# Tuning a nanobody against the DNA/RNA-binding protein Alba

Alba target sequence: MAEKINETGKKKDDNVIFVGKKGVMAYVLATVTQFNESDEVVIKARGRSINRAVDVAEIVRNRFVVGAVPSVEIGTEEIKGDDGTVNVSTIEITLTKI

Starting nanobody sequence: EVQLVESGGGLVQPGRSLTLSCAASGFTVSSAWMTWYRQAPGKQRELVAFIYEDATRYADSVKGRFTISRDNAKNSIYLQMNSLRPEDTALYYCAAMEDSPDEDYAVTEYWGQGTQVTVSS

The site on Alba is mostly helical. One stretch runs from the loop residue G23 through V24, M25, A26, V28, L29, V32, T33 and N36, and another supplies D55, I59, R63 and F64. Together they form a hydrophobic patch bordered by polar and charged groups.

The starting binder covers the patch with W33 in CDR1, framework residue L47, F50, Y52 and A55 in CDR2, and M97 and V107 in CDR3. Its R57, D99 and E109 add polar contacts.

All structures and binding outcomes here are computed predictions, with no laboratory measurements behind them. Numbering is sequential along each chain and follows no antibody scheme. Every mutation is in the binder, and each mutant is built on and compared with the current lead, the best design so far.

## 1. Positions 57 and 97

For R to Q at position 57 with M to Y at position 97, the predicted binding outlook is positive. Glutamine keeps the arginine's hydrogen bond to target N36 but gives up its contact with target V32. Tyrosine lies against target M25 and F64, as methionine does, and also reaches target R63. This comparison cannot divide the credit between the two. The double mutant becomes the current lead.

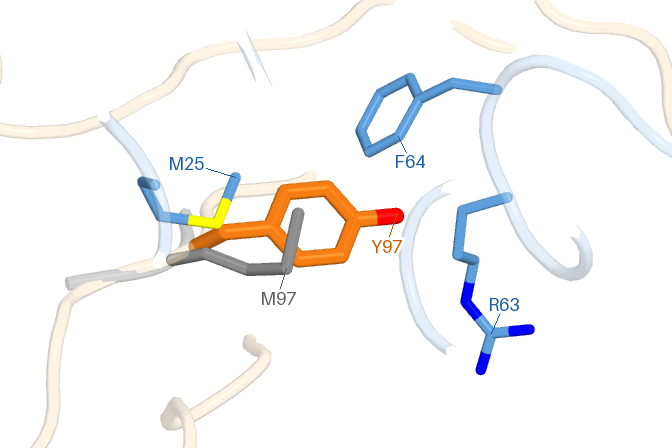
M to Y at position 97 beside target M25, R63 and F64, with the old side chain gray, the new one orange and target residues blue. Dashes in these pictures mark polar contacts in a single prediction; the text goes by what most predictions agree on, which may be fewer bonds.

## 2. Position 97

Binding after Y to M at position 97 is predicted to be about the same. The reversion loses the contact with target R63, and binder V107 leaves target V24, at little apparent cost. This suggests that the earlier gain owes more to binder Q57 than to the tyrosine. The current lead keeps Y97.

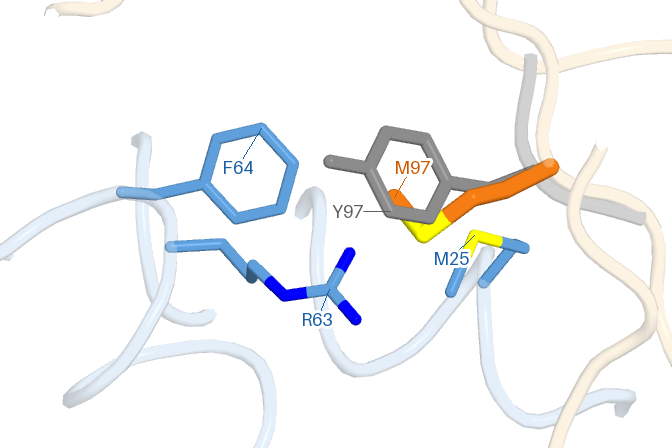
Y to M at position 97, with target M25, R63 and F64.

## 3. Position 99

The predicted binding outcome for D to I at position 99, relative to the current lead, is a large loss. Aspartate nestles against target G23 and M25 and hydrogen-bonds to the backbone of target V24 and M25. Backbone NH groups at the start of a helix often lack partners, which suits a carboxylate. Isoleucine's side chain cannot accept such bonds and only grazes those two residues, a likely cause of the loss.

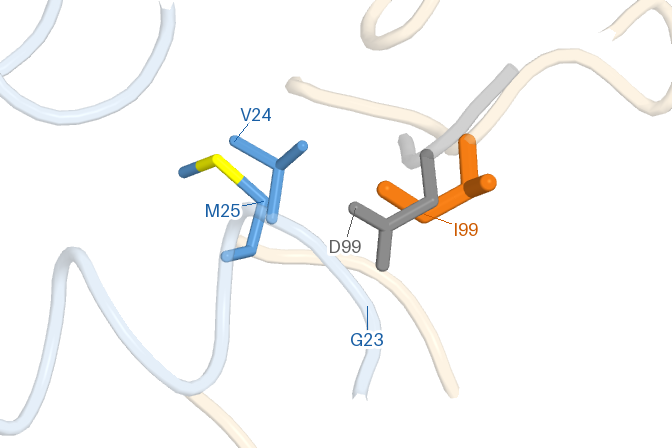
D to I at position 99, with target G23, V24 and M25.

## 4. Positions 57 and 97

Q to I at position 57 with Y to K at position 97 is computed to be strongly affinity-reducing. The mutant cannot be placed reliably on Alba, so its contacts are unknown. Isoleucine would forfeit the hydrogen bond to target N36, while lysine would bring a positive charge near target R63 and the hydrophobic M25 and F64. Either could be responsible.

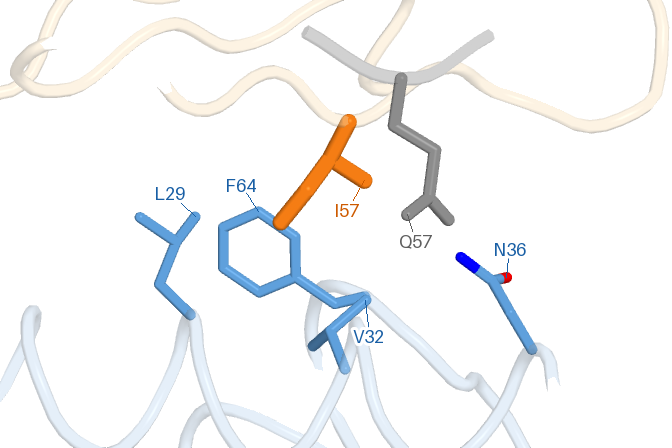
Q to I at position 57, with target L29, V32, N36 and F64.

## 5. Positions 33, 97, 103 and 105

Combining W to V at position 33, Y to M at position 97, E to P at position 103 and Y to V at position 105 leaves predicted binding essentially unchanged. Binder V33 lacks the tryptophan's reach to target V28 but still meets target M25, L29 and F64. Binder M97 keeps the tyrosine's partners, and positions 103 and 105 have no lasting contact before or after.

Elsewhere, binder Y52 loses target M25 and binder A55 loses target L29. The current lead stays, but a large ring seems dispensable at position 33.

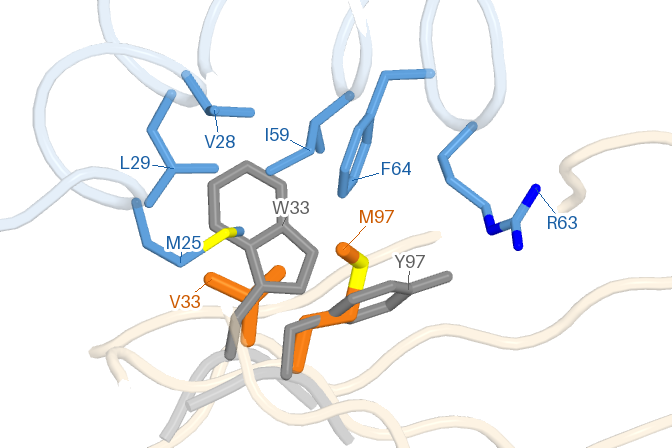
W to V at position 33 and Y to M at position 97, with target M25, V28, L29, I59, R63 and F64.

## 6. Positions 50 and 106

In this model, F to L at position 50 with A to L at position 106 appears to leave the nanobody far worse at binding Alba. The phenylalanine rests on target L29 and V32, whereas its replacement meets target F64 instead. At position 106, leucine only brushes target D55, against which alanine sits closely. New contacts from binder Y52 to target A26 and binder Q57 to target T33 do not compensate. Shape probably matters at one or both positions, since all these mutations preserve hydrophobic character.

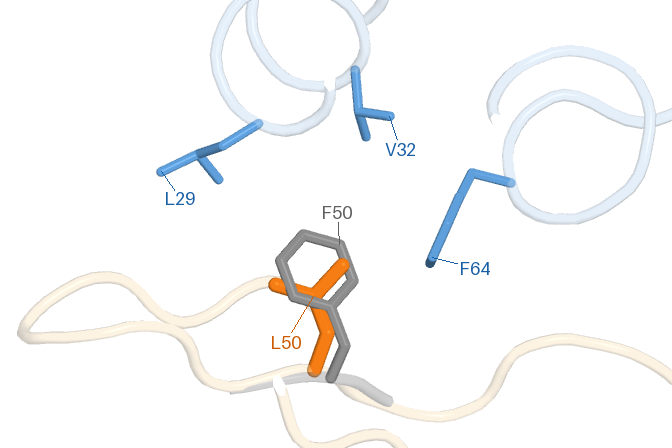
F to L at position 50, with target L29, V32 and F64.

## 7. Position 52

For Y to M at position 52, the predicted binding outlook is strongly negative. Tyrosine spans target M25 and L29, while methionine manages only a glancing contact with the latter. In this setting, a flexible chain seems unable to replace the broad face of the ring.

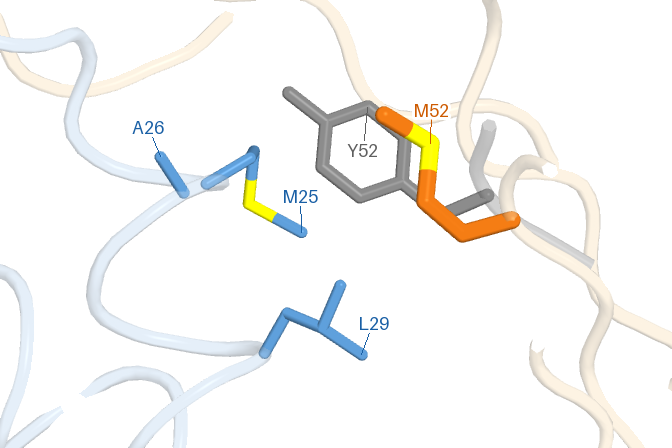
Y to M at position 52, with target M25, A26 and L29.

## 8. Positions 33 and 97

Binding after W to Q at position 33 and Y to M at position 97 is predicted to be far weaker. No dependable arrangement of the complex emerges. Because the mutation at position 97 is neutral alone in mutant 2, suspicion falls on the glutamine. Its polar amide is plausibly a poor match for target M25, V28, L29 and F64, which surround the tryptophan.

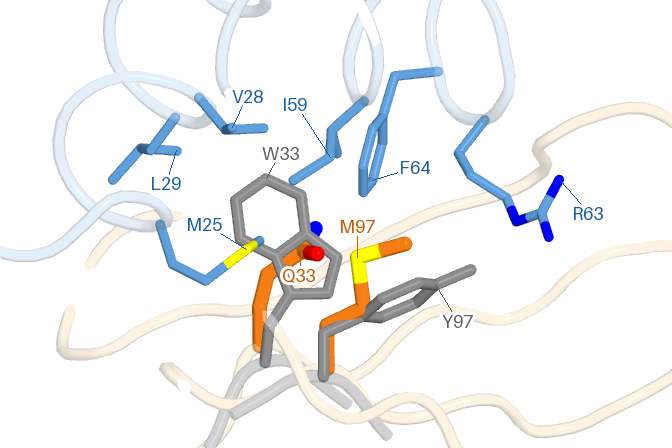
W to Q at position 33 and Y to M at position 97, with target M25, V28, L29, I59, R63 and F64.

## 9. Positions 106 and 107

For A to H at position 106 with V to W at position 107, the modelled binding outcome against the current lead is a loss. Histidine retains just a trace of the alanine's contact with target D55. Valine fits against target V24, M25 and I59, while tryptophan keeps only the last and picks up target D55. This corner may favor compact side chains, though neither mutation is tested alone.

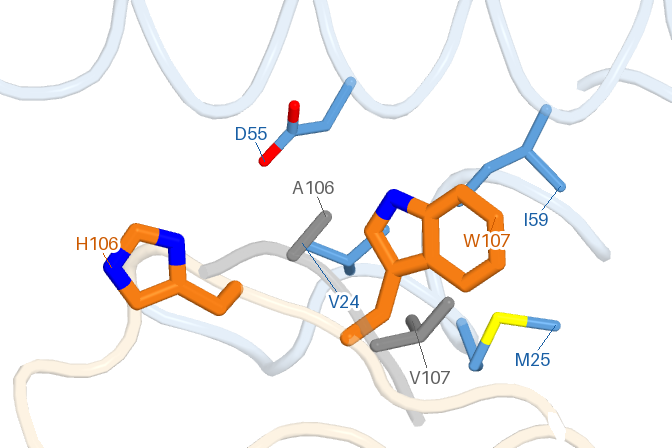
A to H at position 106 and V to W at position 107, with target V24, M25, D55 and I59.

## 10. Positions 50, 52, 99 and 106

Together, F to P at position 50, Y to F at position 52, D to F at position 99 and A to V at position 106 are predicted to be strongly affinity-reducing. The binder shifts on Alba. Its P50 trades target L29 and V32 for F64, which binder F52 also reaches. Binder F99 meets target M25 and I59 without the backbone hydrogen bonds, and binder V106 loses hold of target D55.

Even the unmutated binder W33 moves from target V28 and L29 toward I59 and R63. Losing the aspartate probably contributes, given mutant 3, and proline may distort the strand.

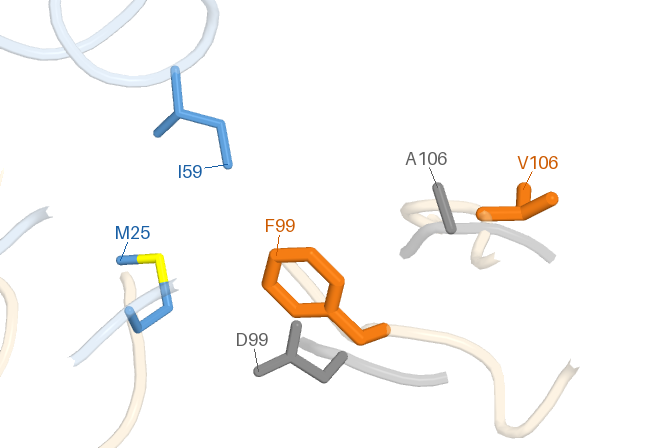
D to F at position 99 and A to V at position 106 near target M25 and I59, with the old binder overlaid on the new pose.

## 11. Position 33

W to M at position 33 is predicted to strengthen binding to Alba. Methionine keeps the contacts with target M25, L29 and F64 and drops the one with target V28, while nearby binder T35 now reaches target F64. A slimmer hydrophobic side chain may let the surfaces settle together more closely. This mutant becomes the current lead, carrying M33, Q57 and Y97.

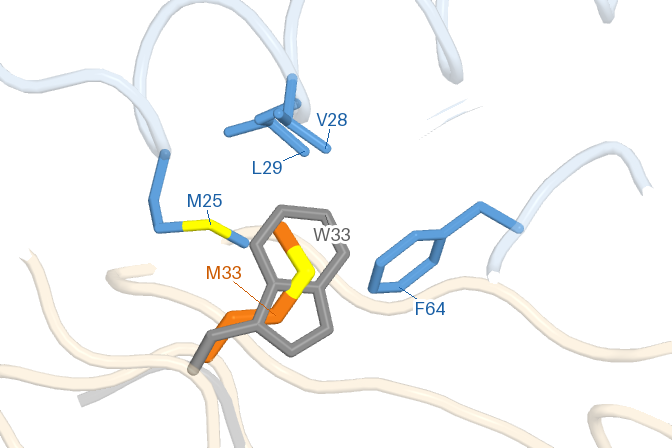
W to M at position 33, with target M25, V28, L29 and F64.

## 12. Positions 98 and 103

In this model, E to V at position 98 with E to P at position 103 appears to leave binding no better or worse. Neither glutamate engages Alba consistently, nor does the valine, and the proline merely skims target N51. These two negative charges seem to matter little here, and the current lead is unchanged.

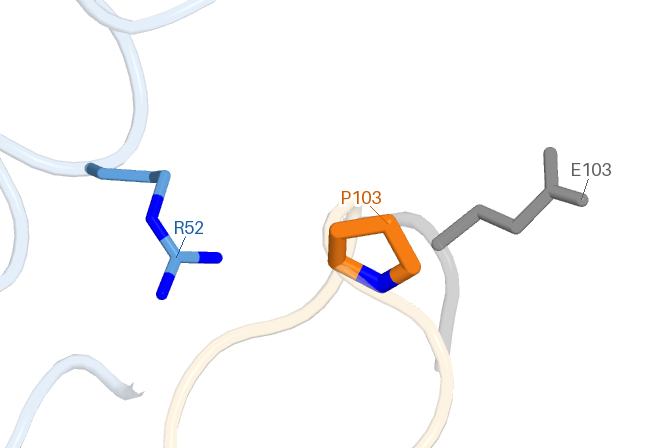
E to P at position 103, with target R52.

## 13. Positions 52, 97, 105 and 109

For Y to P at position 52, Y to I at position 97, Y to F at position 105 and E to R at position 109, the computed binding outlook is strongly negative. The binder's placement is too uncertain to assign contacts. Arginine would replace the glutamate's salt bridge to target R63 with like-charge repulsion, and proline would remove the ring covering target M25 and L29. Both are plausible causes, but neither is isolated.

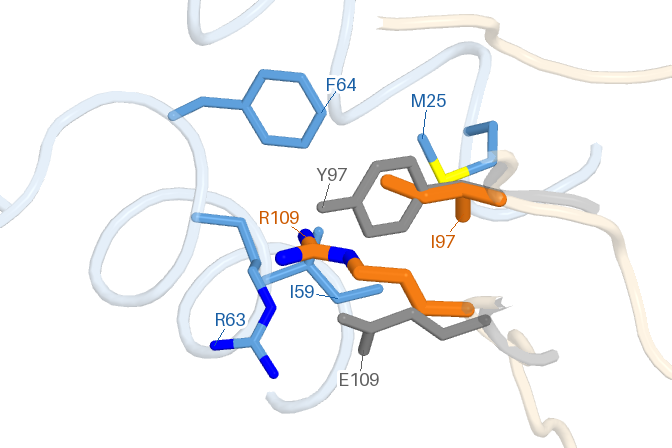
Y to I at position 97 and E to R at position 109 near target M25, I59, R63 and F64, with the mutant overlaid on the earlier design's pose.

## 14. Positions 33 and 35

Binding after M to Y at position 33 and T to Y at position 35 is expected to be far weaker. The prediction yields no trustworthy complex. In the current lead both positions touch target F64, so two rings there may be too crowded. Size at position 33 alone is an unlikely explanation, since earlier designs accommodate tryptophan.

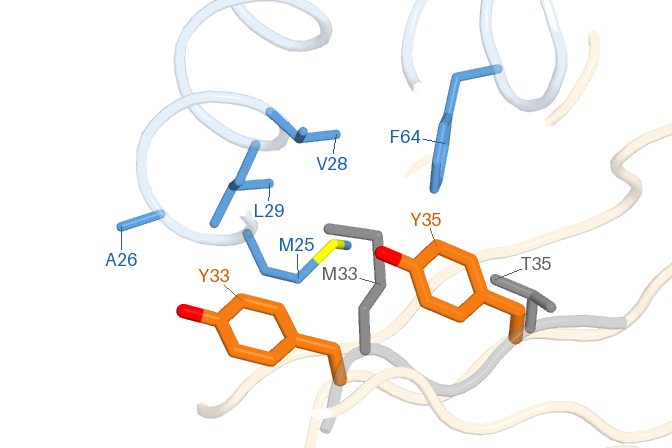
M to Y at position 33 and T to Y at position 35, with target M25, A26, V28, L29 and F64.

## 15. Position 52

The predicted binding outcome for Y to M at position 52, compared with the current lead, is a wash. Methionine now rests against both target M25 and L29, as tyrosine does. The same mutation is very costly in mutant 7, where the binder differs only in having W33. Position 33 therefore seems to influence what fits at position 52, a reminder that an outcome depends on its background. The current lead keeps Y52.

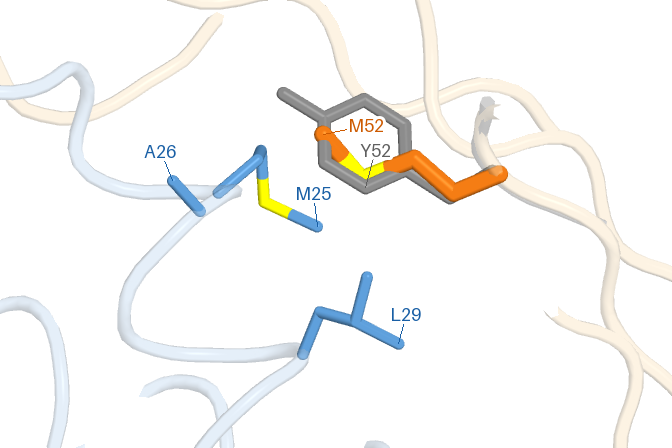
Y to M at position 52, with target M25, A26 and L29.

## 16. Positions 98, 103, 105 and 108

The set of E to V at position 98, E to P at position 103, Y to R at position 105 and T to Y at position 108 is predicted to be affinity-enhancing. None of these positions touches Alba steadily before or after, so contacts do not explain the gain. A change in CDR3 shape or its reduced negative charge might.

The first two mutations are neutral in mutant 12, which points to the other two or to the combination. All four enter the current lead.

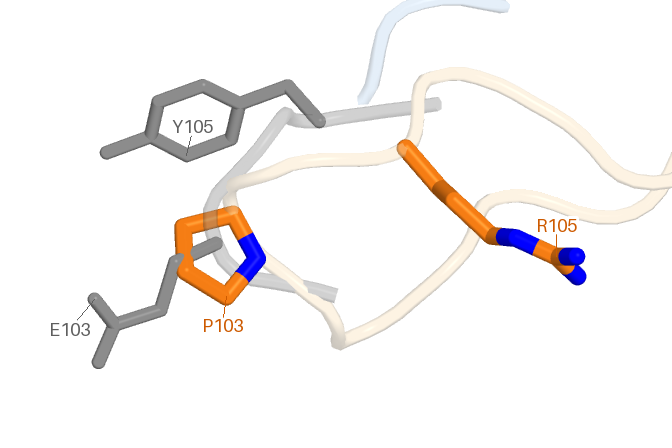
Y to R at position 105 and E to P at position 103, with the old binder overlaid on the new pose and no target residue near enough to draw.

## 17. Positions 57 and 99

Q to E at position 57 with D to N at position 99 is predicted to weaken binding to Alba. The contacts offer no explanation: binder E57 still hydrogen-bonds to target N36, and binder N99 to the backbone of target V24 and M25. Both mutations alter charge, however. A neutral amide may suit the start of a helix less well than a carboxylate, or the new charge at position 57 may be unfavorable. Neither mutation is kept.

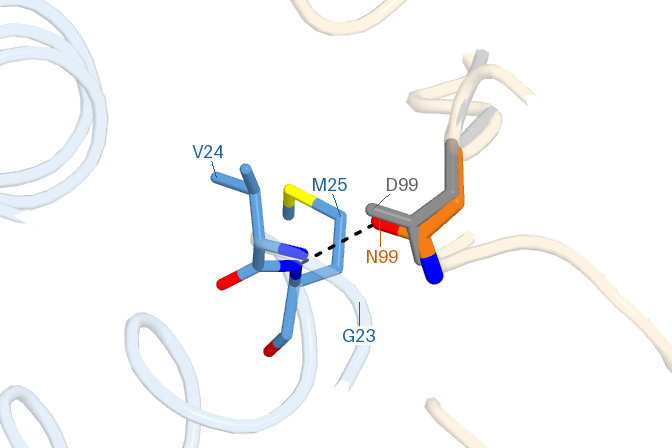
D to N at position 99, with target G23, V24 and M25.

## The final design and what Alba favors

The best design overall is mutant 16, predicted to bind far better than the starting nanobody. It differs from the start by carrying M33, Q57, Y97, V98, P103, R105 and Y108, and its interface is modelled with confidence.

Final nanobody sequence: EVQLVESGGGLVQPGRSLTLSCAASGFTVSSAMMTWYRQAPGKQRELVAFIYEDATQYADSVKGRFTISRDNAKNSIYLQMNSLRPEDTALYYCAAYVDSPDPDRAVYEYWGQGTQVTVSS

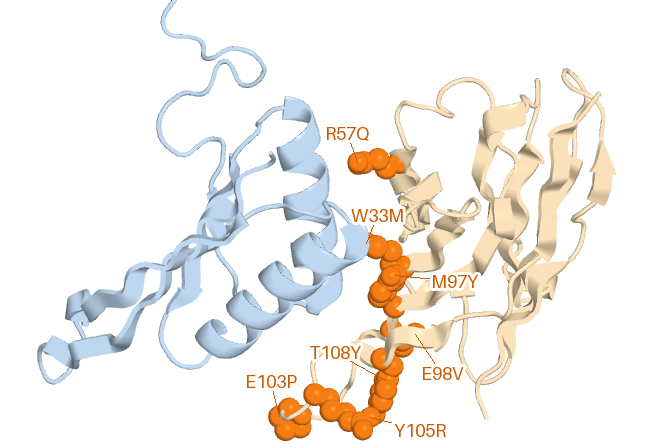
The whole final complex, with the target pale blue, the binder pale orange and side chains that differ from the start shown as orange spheres.

The predictions favor a well-fitted hydrophobic surface over target M25, L29, V32 and F64. On the binder, that means methionine in preference to tryptophan at position 33, phenylalanine at 50, and tyrosine or methionine at 97. Tyrosine serves at position 52, with methionine matching it alongside M33 but not W33. Compact binder T35, A106 and V107 complete the packing with L47.

Around the patch, the predictions favor specific polar partners. The clearest case is binder D99 against the backbone of target V24 and M25. Binder Q57 pairs with target N36, while target R63 forms a salt bridge with binder E109 and a backbone hydrogen bond with binder Y37. CDR3 positions that make no steady contact are also worth varying.

The predictions argue against a hydrophobic residue at position 99. With less certainty, because the mutations come in groups, they also disfavor polar or charged replacements such as glutamine at 33 and lysine at 97, added bulk at 35, 106 or 107, proline at 50 or 52, and a positive charge facing target R63.